# Side-chain changes in a minibinder against an Acetobacteraceae transcriptional regulator

The target is a transcriptional regulator from Acetobacteraceae.

Target sequence: MTDPVSPSRSSPTFTAAERNLIRRELGVRFGTSPRLADGIHLRTWRGGPQAGQPKLPVAVQSMVERGLMMVRPGPGPFARAFFTEAGLATLRRLAGERRGLDPAQYAHVRQELGLEKLNTEDVDAKA

Starting binder: QSSEIIELMERLEKMFKDEEDRRLFRQFIRYLLEMLEDGDISEEEAIDMMYQFVNYYKYEKKRNQ

All structures and binding outcomes here are computed predictions, with no experiment behind them.

## Tyr31→Met

With Tyr31→Met in place, the binder's hold is predicted to tighten greatly. On the binder's second helix, tyrosine lies against target His41 and Arg43; methionine keeps both and also reaches Leu42. Binder Leu24 gains a backbone hydrogen bond to target His41, so the slimmer, flexible side chain may let the helix seat better. This variant becomes the baseline.

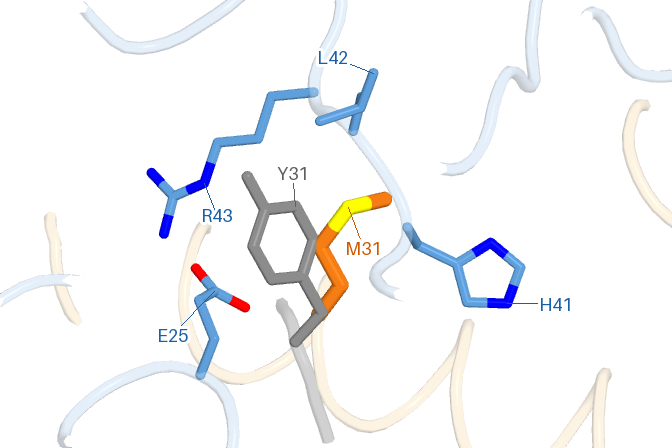
Tyr31→Met beside target His41, Leu42 and Arg43, with the old side chain gray, the new one orange and target residues blue. Dashes in these pictures mark polar contacts in a single prediction; the description keeps to bonds found in a majority of the models.

## Met31→Thr + Tyr57→His

The prediction places Met31→Thr + Tyr57→His below the baseline. Threonine touches target His41 and Phe78 but loses Leu42 and Arg43. On the binder's third helix, His57 gives up tyrosine's contact with target Pro75. Either loss of packing could be responsible.

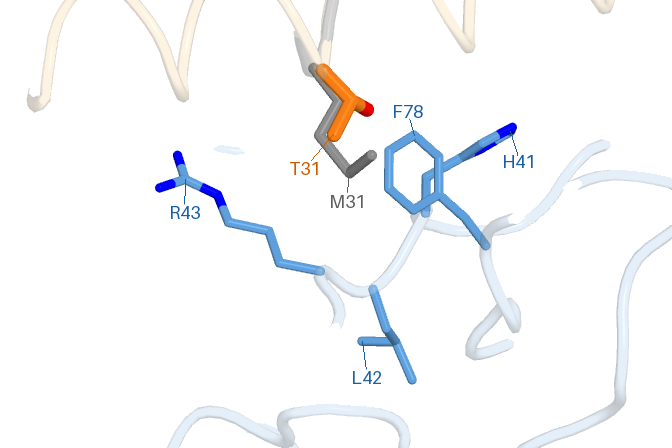
Met31→Thr with target His41, Leu42, Arg43 and Phe78.

## Leu24→Ser + Arg30→Leu

For Leu24→Ser + Arg30→Leu, the computed result is a large loss. The variant cannot be placed reliably, so only the old contacts offer clues. Binder Leu24 rests against target Asp38 and Arg80, while binder Arg30 hydrogen-bonds to the target backbone at Arg24, Glu25 and Gly27. Serine offers less packing surface, and a leucine side chain cannot make those bonds.

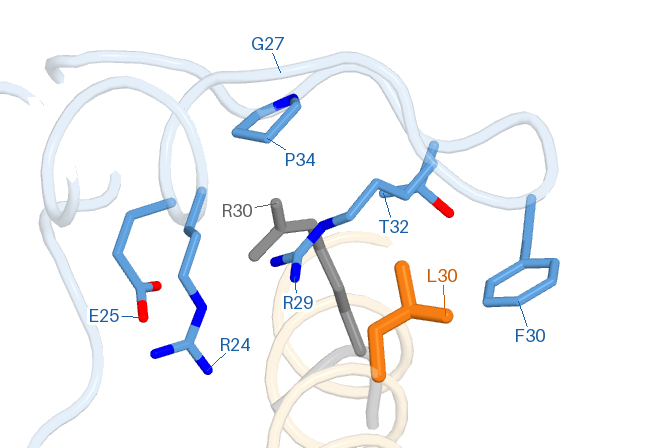
Arg30→Leu with target Arg24, Glu25, Gly27 and Thr32.

## Arg26→Ser + Glu34→Ala

The predicted affinity of Arg26→Ser + Glu34→Ala comes out far behind the baseline. Binder position 26 only grazes target Thr32 with either residue. Alanine at 34 still touches target Phe30 but loses the salt bridge to Arg29, which looks the likelier cost, though neither change is tested alone.

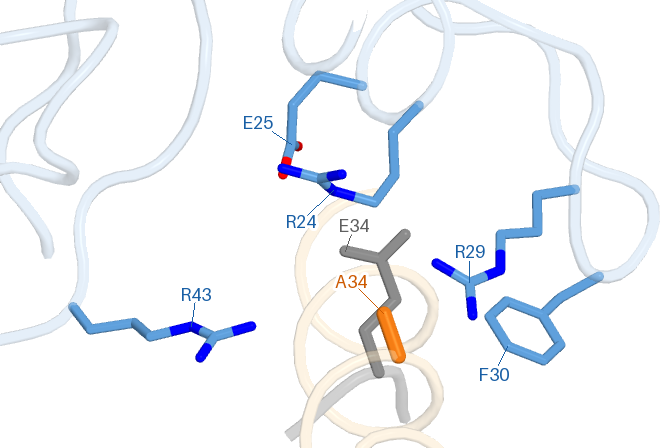
Glu34→Ala with target Glu25, Arg29 and Phe30.

## Glu34→Val + Glu37→Lys

Glu34→Val + Glu37→Lys is expected to perform far worse than the baseline. Both binder glutamates pair with target Arg29, and both salt bridges disappear. Valine lies against target Arg24 and Arg29, while lysine finds no lasting partner. A positive charge probably suits this arginine-rich patch poorly.

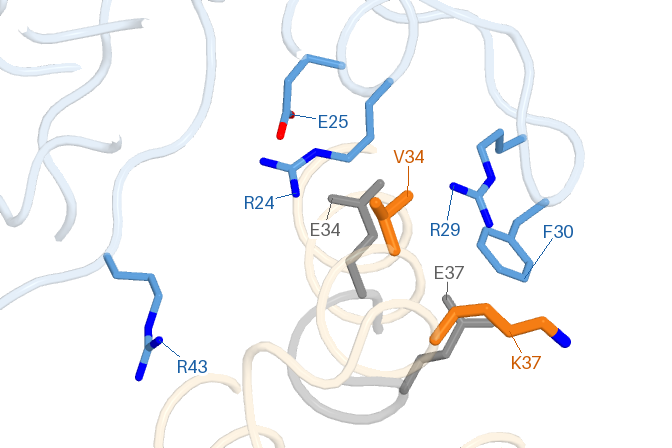
Glu34→Val + Glu37→Lys with target Arg24, Arg29 and Phe30.

## Met31→Ile

As modelled, the Met31→Ile variant binds less tightly than the baseline. Isoleucine keeps target His41, Leu42 and Arg43 and adds Phe78, but binder Leu24 loses its backbone hydrogen bond to target His41. Like threonine, isoleucine branches close to the backbone, which may disturb how the helix sits.

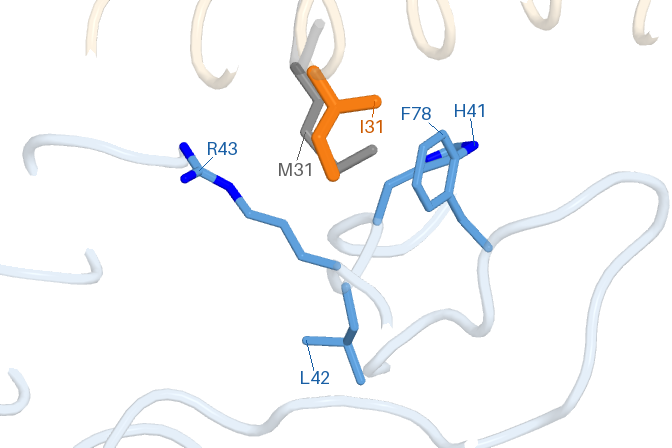
Met31→Ile with target His41, Leu42, Arg43 and Phe78.

## Arg23→Lys + Arg30→Gln

With Arg23→Lys + Arg30→Gln, the binder's hold is predicted to loosen sharply. No dependable bound arrangement emerges. Lysine could in principle preserve binder Arg23's salt bridge to target Asp38, whereas glutamine lacks the reach and charge of binder Arg30. That casts suspicion on position 30 without isolating it.

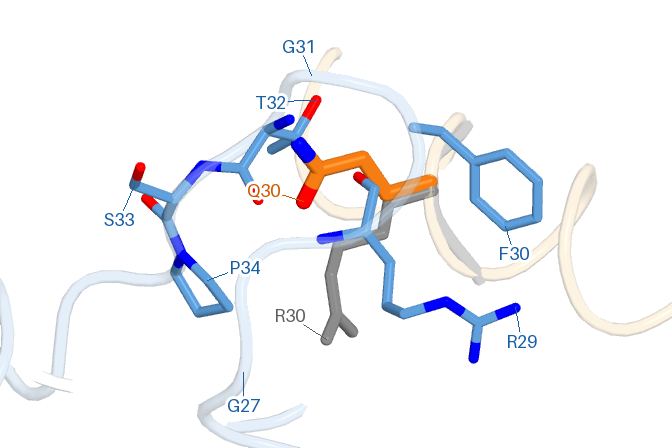
Arg30→Gln, overlaid on the baseline's pose, with target Gly27, Arg29, Thr32 and Pro34.

## Gln27→Gly + Met49→Tyr

The calculation puts Gln27→Gly + Met49→Tyr above the baseline. Glycine gives up glutamine's hydrogen bond to target Asp38 and only brushes His41. On the binder's third helix, Met49 hardly reaches target Phe78, whereas tyrosine packs against it and hydrogen-bonds to target Thr44. Binder Phe28 and Glu60 also gain backbone-involving hydrogen bonds with target His41 and Gly76, respectively. The added ring, the room left by glycine, or both may help, and both changes carry forward.

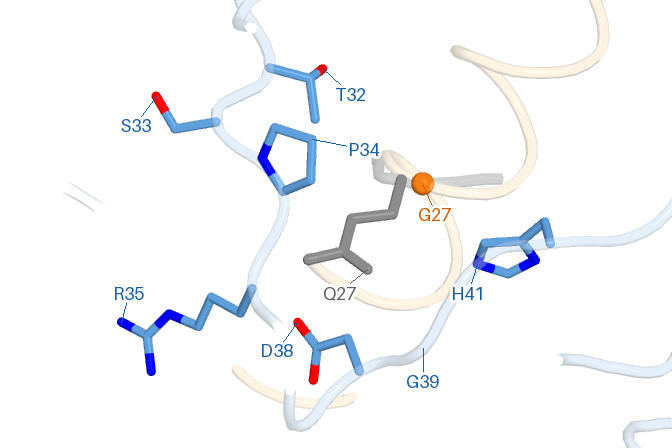
Gln27→Gly with target Asp38, Gly39 and His41.

## Glu34→Phe + Asp40→Glu

For Glu34→Phe + Asp40→Glu, the predicted result is a gain. Phenylalanine sacrifices the salt bridge to target Arg29, but spreads across Arg24, Arg29 and Phe30 and removes a negative charge near target Glu25. In the binder's loop, Glu40 keeps aspartate's salt bridge to target Arg43 and backbone hydrogen bond to Arg46, and adds packing against Arg46. Either change could contribute, and both join the baseline.

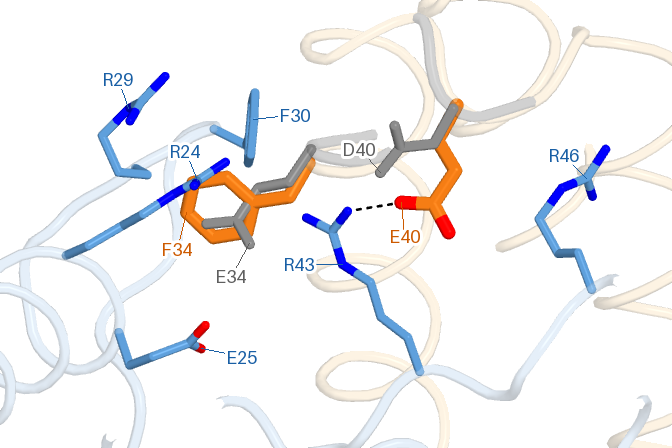
Glu34→Phe + Asp40→Glu with target Arg24, Arg29, Phe30, Arg43 and Arg46.

## Arg26→Lys + Gln52→Glu

The computed affinity of Arg26→Lys + Gln52→Glu falls behind the baseline. Neither residue at binder position 26 engages the target steadily. Binder Glu52 makes fuller contact with target Phe78 than glutamine does, perhaps placing a charge unfavorably against the ring, but the contacts give no clear explanation.

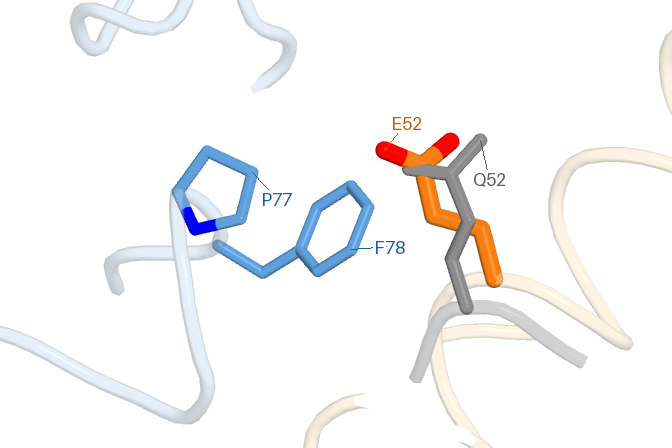
Gln52→Glu with target Pro77 and Phe78.

## Arg23→Phe + Glu37→Gln

Arg23→Phe + Glu37→Gln is predicted to perform worse than the baseline. Phenylalanine stays against target Arg35 and removes a like-charge pairing there, but forfeits the salt bridge to Asp38. Glutamine replaces the salt bridge to target Arg29 with a hydrogen bond. The lost charge pairs plausibly outweigh the relief.

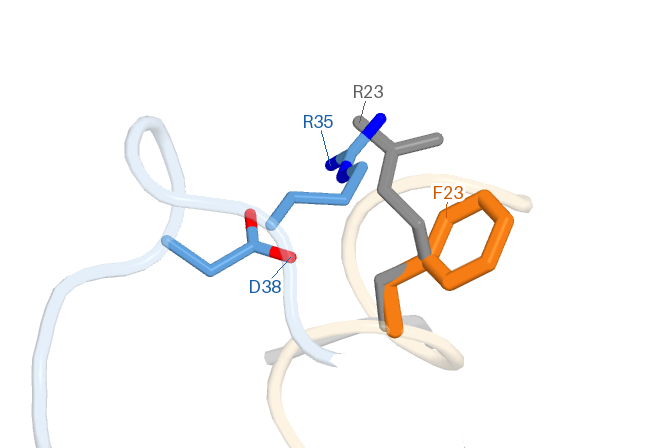
Arg23→Phe with target Arg35 and Asp38.

## Phe28→Leu + Phe53→Ile

In the model, Phe28→Leu + Phe53→Ile binds far less tightly than the baseline. Both replacements still touch target Phe78, but binder position 28 loses its backbone hydrogen bond to target His41, and position 53 no longer reaches target Pro75. The smaller side chains apparently fill this space less well than the rings.

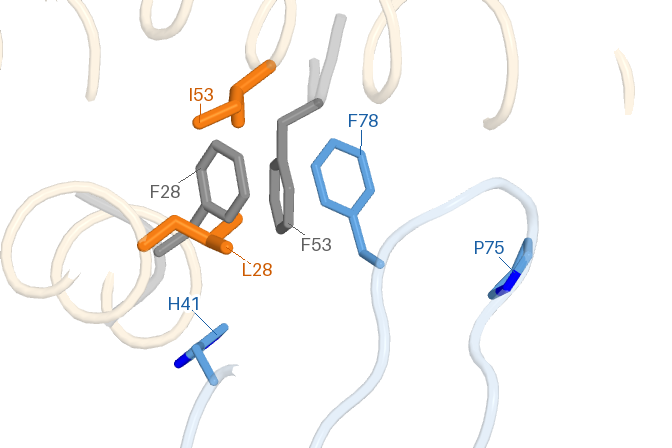
Phe28→Leu + Phe53→Ile with target His41, Pro75 and Phe78.

## Phe28→Ala + Leu33→Met

Given Phe28→Ala + Leu33→Met, the binder's grip is expected to weaken greatly. Methionine meets target Phe30 just as leucine does. Alanine, however, loses target Phe78 and the backbone hydrogen bond to His41, so the missing ring is the more likely cause.

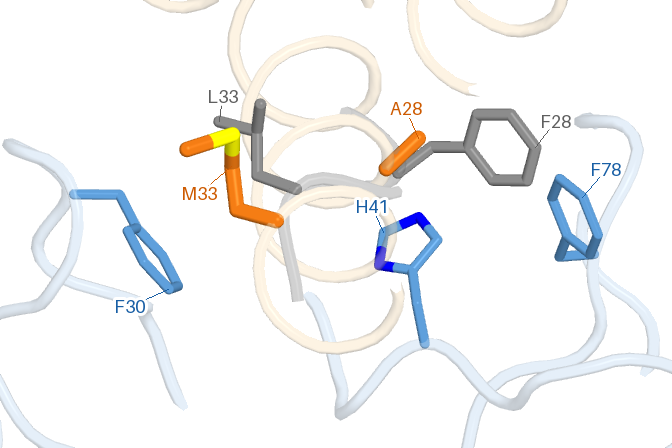
Phe28→Ala + Leu33→Met with target Phe30, His41 and Phe78.

## Phe34→Asp + Phe53→Tyr

The prediction sets Phe34→Asp + Phe53→Tyr about level with the baseline. Aspartate trades packing against target Arg24 for a salt bridge to Arg29, while tyrosine keeps phenylalanine's contacts with target Pro75 and Phe78. Binder position 34 may therefore work through either charge pairing or broad packing. Neither change is kept.

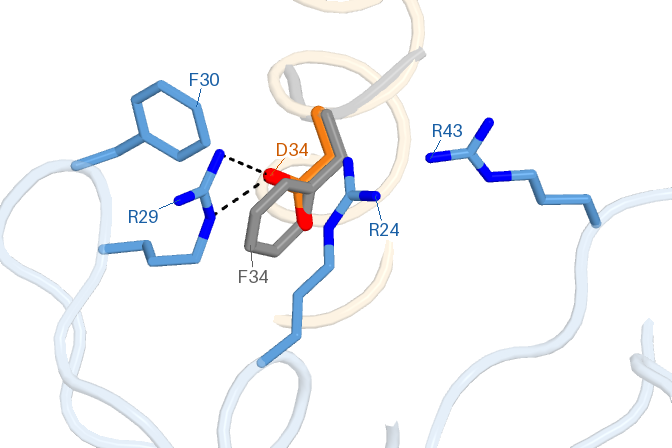
Phe34→Asp with target Arg24, Arg29 and Phe30.

## Tyr56→His

The modelled affinity of Tyr56→His comes out roughly even with the baseline. Either ring lies along target Pro75, Gly76 and Pro77, suggesting that a smaller flat side chain covers this loop adequately. The baseline retains tyrosine.

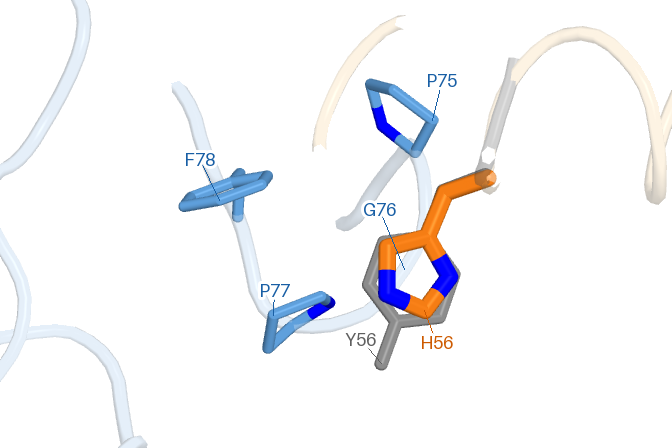
Tyr56→His with target Pro75, Gly76 and Pro77.

## Arg30→Ser + Gln52→Ser

For Arg30→Ser + Gln52→Ser, the predicted outcome is a heavy loss. Binder Arg30 hydrogen-bonds to the target backbone at Glu25, Gly27, Arg29 and Thr32, and serine keeps none of this network. Binder Ser52 does settle against target Phe78, which points to the arginine as the probable source of the drop.

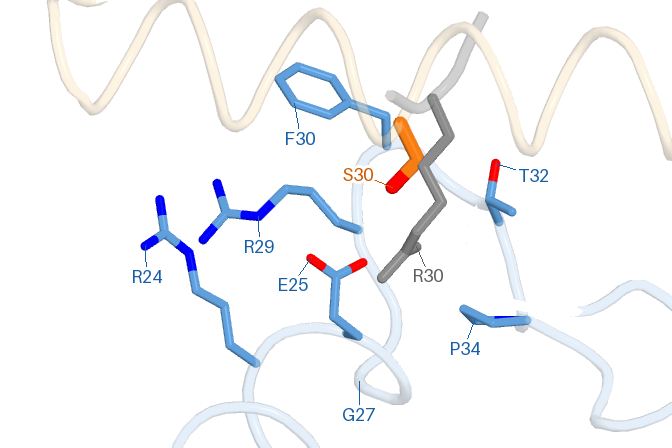
Arg30→Ser with target Glu25, Gly27, Arg29 and Thr32.

## Met35→Gln

Met35→Gln is expected to perform worse than the baseline. Both side chains lie against target Arg43, and glutamine even adds a hydrogen bond to it, so the contacts do not explain the result. Partly burying a polar amide may cost more than that bond returns.

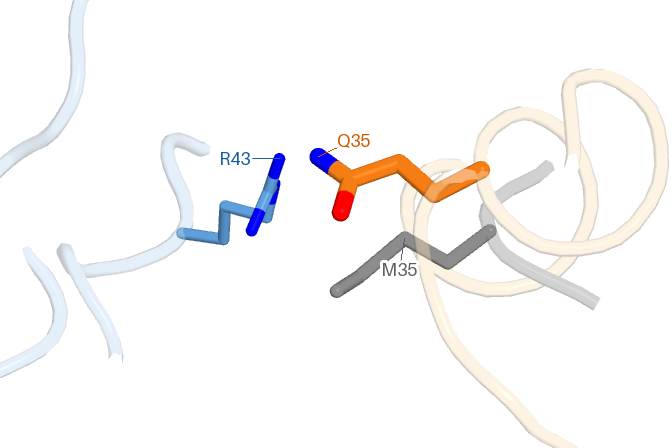
Met35→Gln with target Arg43.

## Tyr31→Met + Gln27→Gly + Met49→Tyr + Glu34→Phe + Asp40→Glu

The best design overall carries these five changes and is predicted to bind far better than the starting binder, with a confidently modelled interface.

Final binder: QSSEIIELMERLEKMFKDEEDRRLFRGFIRMLLFMLEDGEISEEEAIDYMYQFVNYYKYEKKRNQ

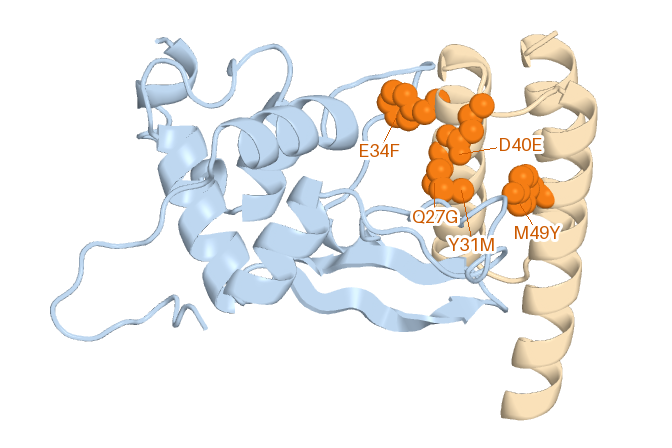
The final complex, with the target pale blue, the binder pale orange and side chains that differ from the start as orange spheres.

## What this target wants from a binder

On the binder's second helix, the predictions favor Arg30 to bond with the target's loop backbone, Phe28 against target Phe78, and unbranched, nonpolar Met31 and Met35 along target His41 to Arg43. Binder position 34 appears to accept an aromatic ring or an acid. On the third helix, they favor rings at positions 49, 53 and 56, covering target Pro75 to Phe78. Complementary charges complete the interface: binder Arg23, Glu37 and Glu40 face target Asp38, Arg29 and Arg43, respectively.

The predictions disfavor tyrosine or isoleucine at binder position 31 and glutamine at 35. Less certainly, because these changes come in pairs, they also argue against replacing the binder's Arg30, shrinking its Phe28, putting a small nonpolar residue at 34, or removing the negative charge at 37.